A phenylalanine on a β-strand, with a helix nearby and a strand edge open for pairing, marks this binding site on RuvC, the crossover junction endodeoxyribonuclease of Neisseria meningitidis serogroup B.

Target sequence: MAASVRILGIDPGSRVTGFGVIDVRGRDHFYVASGCIKTPADAPLADRIAVIVRHIGEVVTVYKPQQAAVEQVFVNVNPASTLMLGQARGAALAALVSHKLPVSEYTALQVKQAVVGKGKAAKEQVQHMVVQMLGLSGTPQPDAADGLAVALTHALRNHGLAAKLNPSGMQVKRGRFQ

Starting minibinder, 63 residues: MKKKEFVGYIEVYIFARKGGKASDKSVKMKIYKDATPEEKEKARKKFIKALKKAHKLQEKLNK

Here is the predicted structure of the unmutated complex.
């Protein structure tokens, strides 16, 4: 029985929050799910936060990820849009923490470097690599693909993590020491 | 004609592995502002049930 770690990746957005769920088994990555959470543009902030928290909770309840990864927001010259994005990110983090998930954070640069191999990658290159790495038969919606990219970044940066998280692999009386 | 307001939207995409059958299928939920608490909870339960069914299928495809 191969060790498996399920990772939930979140790409926060002020209106659209993308997410991706993958399984990591050794060096292999498997698609589990991906999608989008949309908040109404004209809703009060508290209602928008509630939508994000509620729907992340549904994803966690169904898929039961063991680890979470969230993209860090980039500070922009537009303070209002940066603030709105930070609020959405805070809501996503709060949902993950309230479900007691360990959370890792990655910059857009880290995601591009991990998935494409270079920090100055176009979004389309990231999405292409997500499709290839997960063997998808079609292209996910951009926001969902970004969520998958965050999950893959976590997997690639913690490639040995699945082996370390399988102490029960001692059922065959062999352990890995790191 | 009247545009309904919603308080929540989530869409989850179902993908087969390369060589599988279908892509671009999804499970969706919109919860409208004028929905009663009972209607909202019913929609949530139906959504979770559909997701769990799709998840089992995805796990079979990943073997």
């Amino acid at each position: 029985m191969a060790a498996s770690v399920r990772i939930l990746g979140i790409d926060p957005g002020s209106r659209v929050t993308g997410f991706g769920v993958i399984d990591v088994r050794g060096r292999d990555h498997f698609y589990v799910a991906s999608g989008c959470i949309k908040t109404p543009a004209d809703a009060p902030l508290a209602d928008r936060i509630a939508v994000i928290v509620r729907h992340i909770g549904e994803v966690v309840t169904v898929y039961k990820p063991q680890q979470a990864a969230v993209e860090q927001v980039f500070v922009n010259v537009n303070p209002a849009s940066t603030l709105m994005l930070g609020q959405a990110r805070g809501a996503a983090l709060a949902a993950l923490v309230s479900h007691k998930l360990p959370v890792s954070e990655y910059t857009a640069l880290q995601v591009k470097q991990a998935v494409v191999g270079k920090g100055k990658a176009a979004k389309e290159q990231v999405q292409h690599m997500v499709v290839q790495m997960l063997g998808l038969s079609g292209t996910p919606q951009p926001d969902a693909a970004d969520g998958l990219a965050v999950a893959l970044t976590h997997a690639l940066r913690n490639h040995g993590l699945a082996a370390k998280l399988n102490p029960s692999g001692m059922q065959v009386k062999r352990g890995r020491f790191q | 004609m009247k545009k309904k307001e919603f308080v929540g939207y989530i869409e989850v995409y179902i993908f087969a592995r390369k060589g599988g059958k279908a892509s671009d299928k999804s499970v969706k939920m919109k919860i409208y502002k004028d929905a009663t608490p009972e209607e909202k909870e019913k929609a949530r339960k139906k959504f979770i049930k559909a997701l769990k069914k799709a998840h089992k299928l995805q796990e079979k495809l990943n073997k």

All structures and binding effects here are predicted by computation, and none is measured. The binder's first strand pairs with the target's strand from Ser34 to Lys38, while its helix lies against target Glu58, Val62 and Tyr63. Each candidate alters the running best binder, initially the starting design.

## Candidate 1

What follows from lysine in place of Val7 and tryptophan in place of Tyr13, both in the first strand?

Prediction: The pair is computed to be unfavorable. Position 7 only grazes the target either way. Tryptophan keeps the backbone hydrogen bonds to target Tyr31 and Ser34 but loses tyrosine's packing against Gly35, Gln141 and Ala144. The larger ring may fit poorly, though the two changes cannot be separated.

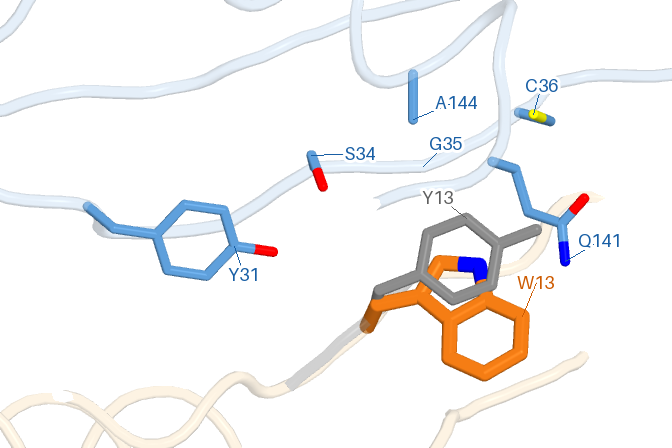
Tryptophan (orange) in place of Tyr13 (gray), with target residues including Gly35, Gln141 and Ala144 (blue). Each close-up shows one of several predicted models, with close polar atoms joined by dashes; the text goes by what most predictions agree on, which may be fewer bonds.

## Candidate 2

How does the same strand take glutamate in place of Tyr9?

Prediction: This change is computed to be favorable, and it joins the running best. Glutamate retains the backbone hydrogen bond and packing with target Lys38 and adds a salt bridge to it, so complementary charge is a plausible reason.

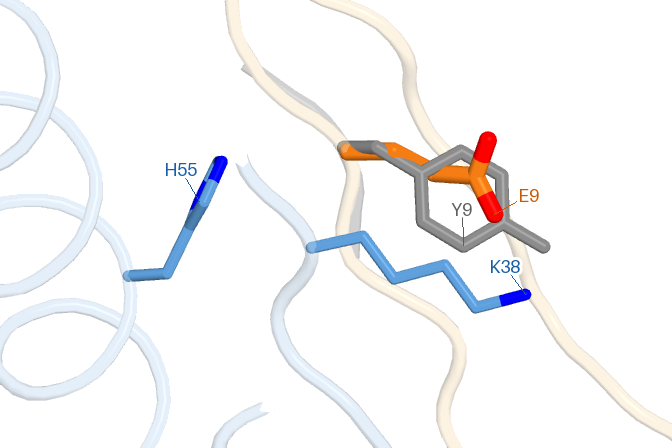
Glutamate in place of Tyr9, with target Lys38 and His55.

## Candidate 3

What about tyrosine in place of Glu11, two positions along?

Prediction: It is computed to be unfavorable. The backbone still pairs with target Cys36, and the ring now rests on target Lys38, whose salt bridge to binder Glu9 disappears. An acidic neighbor may suit that lysine better than an aromatic one.

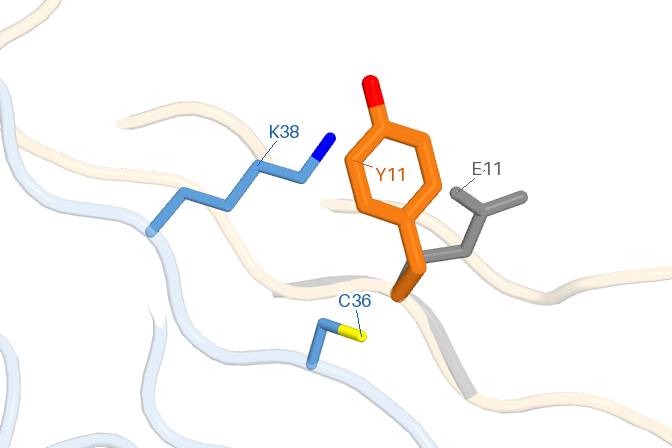
Tyrosine in place of Glu11, with target Cys36 and Lys38.

## Candidate 4

How does valine in place of Tyr13 fare?

Prediction: Valine is computed to be unfavorable. It generally suits strands and keeps the backbone bonds here, but seems too short to cover target Ser34, Gly35, Gln141 and Ala144 as tyrosine does. Binder Glu9 also loses its salt bridge.

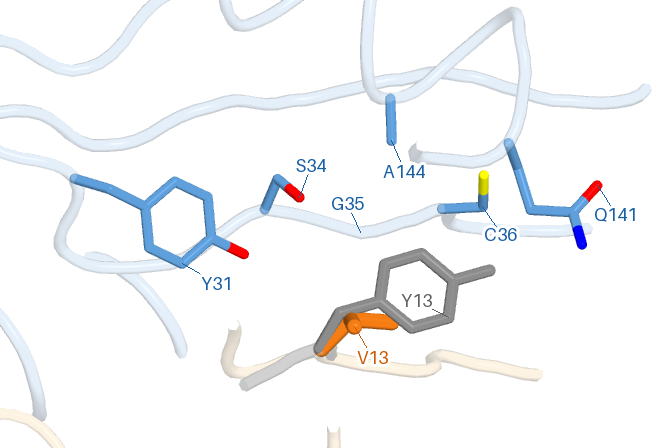
Valine in place of Tyr13, with target Ser34, Gly35, Gln141 and Ala144.

## Candidate 5

In the binder's helix, what does asparagine in place of Gln58 do?

Prediction: The effect is computed to be about neutral, and the running best keeps glutamine. The shorter amide gives up packing against target Tyr31 and Val32. Binder His55 picks up contact with Val32, which may compensate.

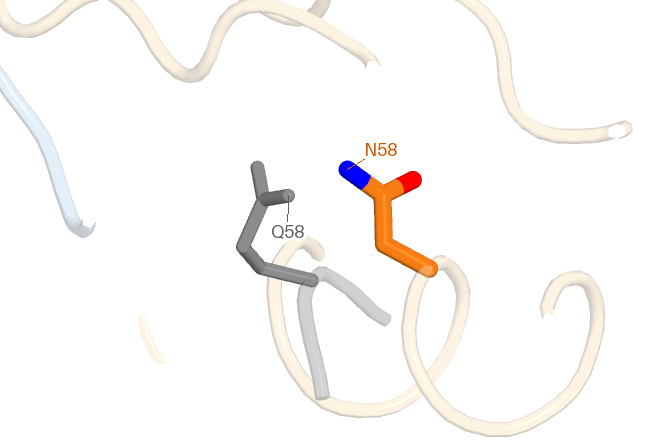
Asparagine in place of Gln58, with the earlier binder overlaid on the new pose.

## Candidate 6

What happens with isoleucine in place of Tyr13 and, in the helix, glutamine in place of His55?

Prediction: Together they are computed to be unfavorable. Isoleucine touches target Pro140 but leaves the surface tyrosine covers. Glutamine stays against target Tyr63 without histidine's hydrogen bond to target Arg6. Either loss could contribute.

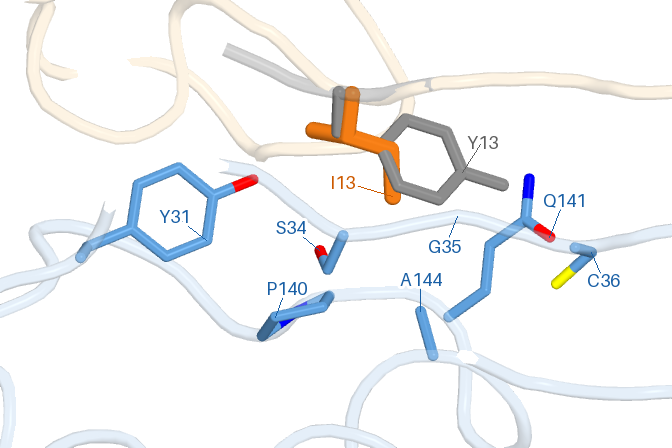
Isoleucine in place of Tyr13, with target Gly35, Pro140, Gln141 and Ala144.

## Candidate 7

What comes of valine in place of Ile10 in the strand, with tyrosine in place of Arg17 in the following loop?

Prediction: The combination is computed to be unfavorable. Valine, one carbon smaller, still meets target Ile37 and His55 but no longer Phe19. Position 17 remains peripheral, although neighboring Lys18 loses its backbone bond to target Gly135. The cost cannot be assigned to either change alone.

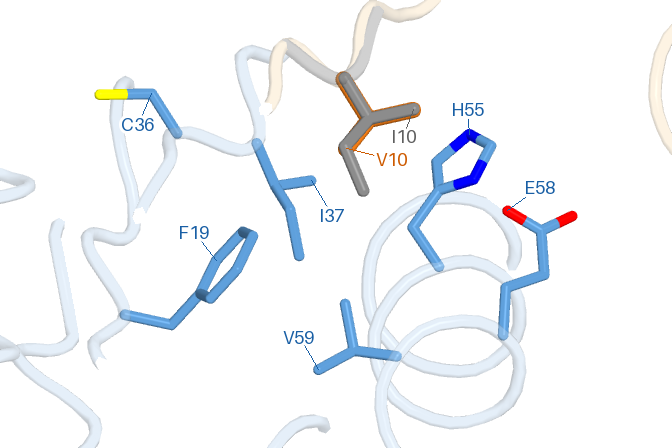
Valine in place of Ile10, with target Phe19, Ile37 and His55.

## Candidate 8

How does the helix respond to phenylalanine in place of Arg44?

Prediction: This is computed to be unfavorable. The ring removes a positive charge near target Arg54 and packs against target Glu58 and Thr61, while binder Phe47 loses contact with Glu58. Arginine forms a salt bridge with Glu58 in the starting design, so its attraction may outweigh the nearby repulsion.

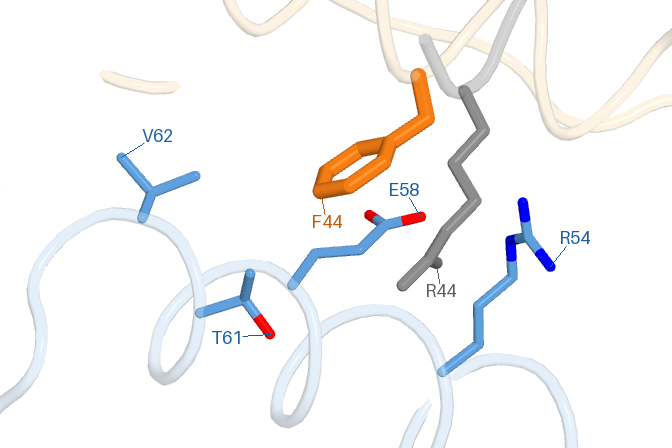
Phenylalanine in place of Arg44, with target Arg54, Glu58 and Thr61.

## Candidate 9

What is the effect of tryptophan in place of Gly8, early in the first strand?

Prediction: Tryptophan is computed to be unfavorable. It lies against target Thr39, Pro40 and Val51, where glycine makes little contact, so the new packing does not explain the result. Binder Ile31 loses touch with target His55, perhaps because the added bulk shifts its surroundings.

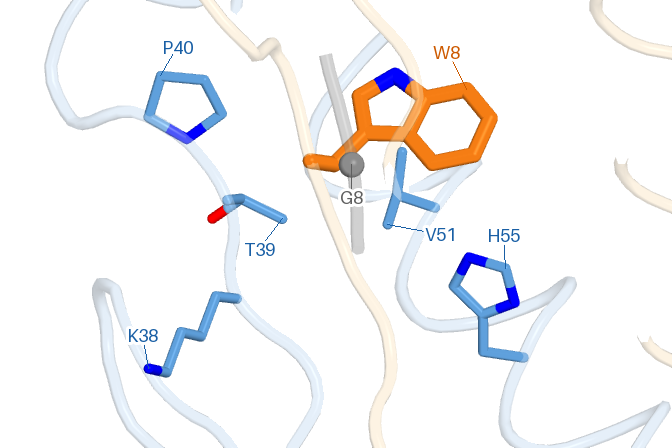
Tryptophan in place of Gly8, with target Thr39, Pro40 and Val51.

## Candidate 10

How does aspartate in place of Tyr13 compare?

Prediction: The change is computed to be unfavorable. Aspartate gains a hydrogen bond to target Ser34 but loses the bond to Tyr31 and the packing against Gly35, Gln141 and Ala144. Binder Ala16 also lets go of target Ser137. One polar contact appears a poor trade for the ring.

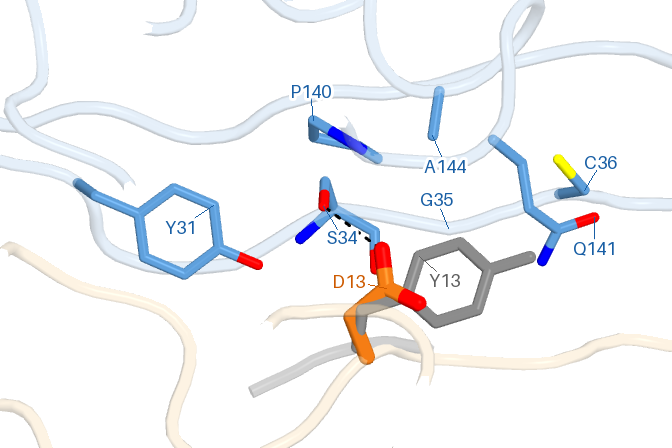
Aspartate in place of Tyr13, with target Tyr31, Ser34, Gly35 and Gln141.

## Candidate 11

What results from valine in place of Ile10 together with lysine in place of Tyr13?

Prediction: This pair is computed to be strongly unfavorable. Valine keeps isoleucine's partners this time, including target Phe19, while lysine holds the backbone bonds but none of tyrosine's packing. That suggests a cost at position 13, though the smaller valine may add to it.

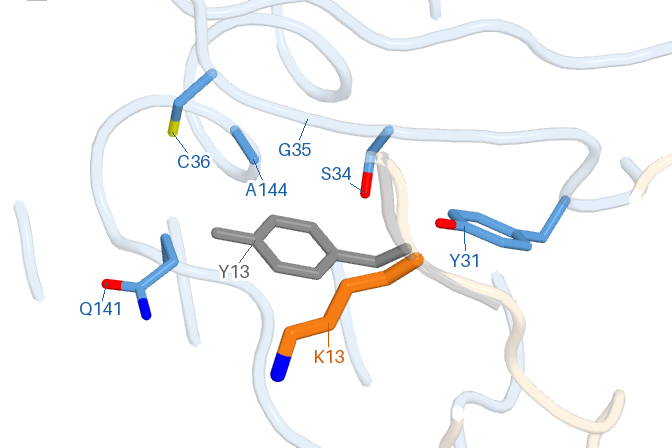
Lysine in place of Tyr13, with target Ser34, Gly35, Gln141 and Ala144.

## Candidate 12

And phenylalanine in place of Ile10?

Prediction: The ring is computed to be strongly unfavorable. It keeps contact with target Phe19, Ile37 and His55 and also reaches Val59, but binder Phe47 comes away from target Glu58. The pocket is probably too tight for so large a side chain.

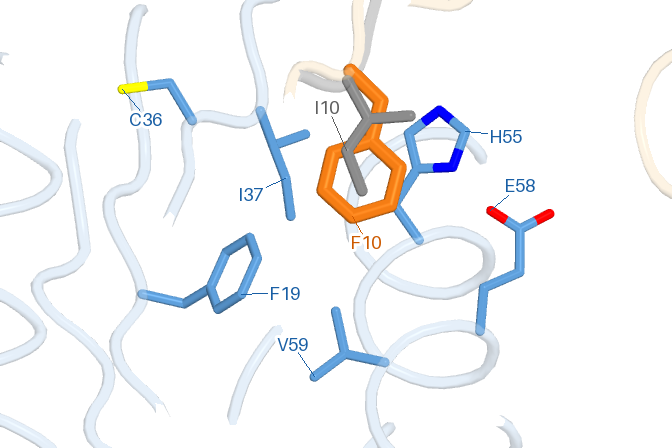
Phenylalanine in place of Ile10, with target Phe19, Ile37, His55 and Val59.

## Candidate 13

What do isoleucine in place of Phe15, in the loop, and glutamine in place of His55, in the helix, do together?

Prediction: They are computed to be favorable, and both join Glu9 in the running best. Isoleucine keeps target Tyr31, Leu136 and Pro140 while giving up Gly138 and Thr139. Glutamine preserves both the hydrogen bond to target Arg6 and the packing against Tyr63. A compact hydrophobic residue may sit more easily in the loop, but neither change is tested alone. The contacts offer no clear explanation, especially as binder Glu9 loses its salt bridge.

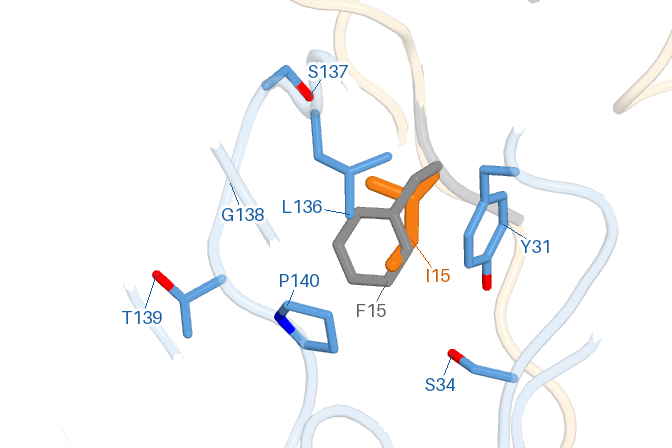
Isoleucine in place of Phe15, with target Tyr31, Leu136 and Pro140.

## Candidate 14

What about leucine in place of Ile10, with isoleucine in place of Ala22 in the loop?

Prediction: These changes are computed to be strongly unfavorable. Leucine trades target Ile37 for Val59, and binder Gln55 loses its bond to target Arg6, although the Glu9 salt bridge returns. Position 22 has no lasting contact with the target before or after.

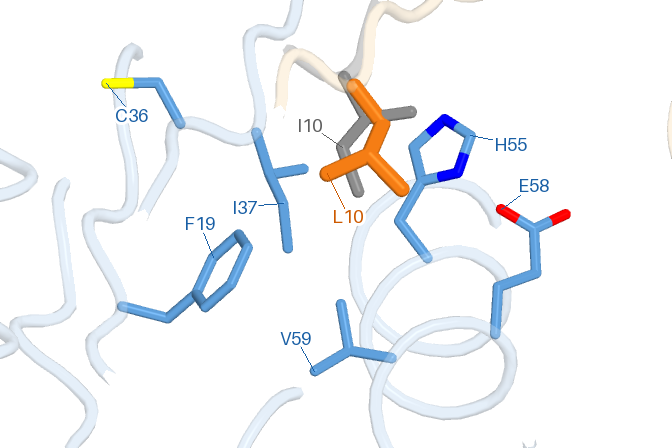
Leucine in place of Ile10, with target Phe19, Ile37 and Val59.

## Candidate 15

How does leucine in place of Ile10 fare by itself?

Prediction: Alone it is computed to be unfavorable, though less severely. The same contacts shift, suggesting that isoleucine's branching better fits target Ile37. The comparison implies that isoleucine at position 22 adds a cost that target contacts do not explain.

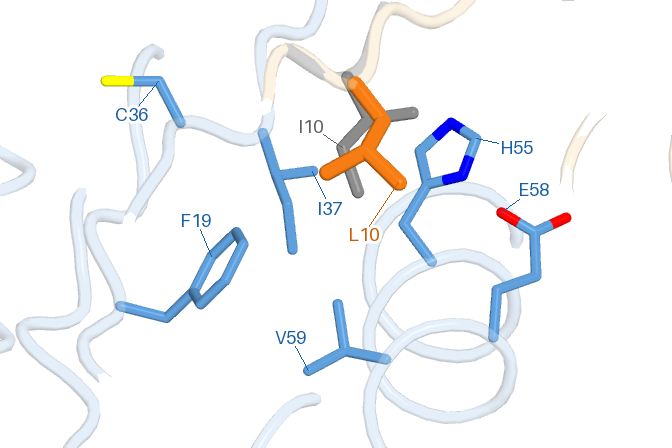
Leucine in place of Ile10, with target Phe19, Ile37, His55 and Val59.

## What the predictions favor

The best design overall is candidate 13, computed to be favorable relative to the start, with a confidently predicted interface. It carries glutamate in place of Tyr9, isoleucine in place of Phe15 and glutamine in place of His55.

Final sequence: MKKKEFVGEIEVYIIARKGGKASDKSVKMKIYKDATPEEKEKARKKFIKALKKAQKLQEKLNK

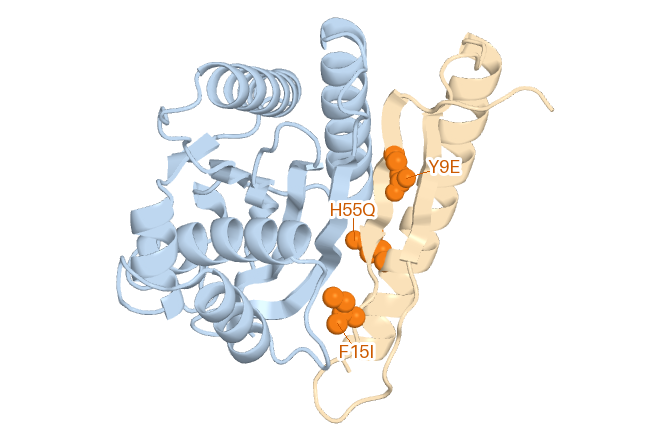
The final complex, with the target pale blue, the binder pale orange and the changed side chains as orange spheres.

The predictions favor a binder strand paired with target Ser34, Cys36 and Lys38 and anchored by two side chains: Ile10 against target Phe19, Ile37 and His55, and Tyr13 across target Gly35, Gln141 and Ala144. Near target Lys38, they prefer glutamate to tyrosine at binder positions 9 and 11. They also favor compact, hydrophobic Ile15 in combination with polar Gln55, and a helix that sets Arg44 and Phe47 against target Glu58 and nonpolar Ile48 and Leu51 against target Val62.

They argue against resizing or reshaping binder Ile10, replacing Tyr13, or placing bulky rings at positions 8 and 44. On this surface, fit appears to matter more than added contact.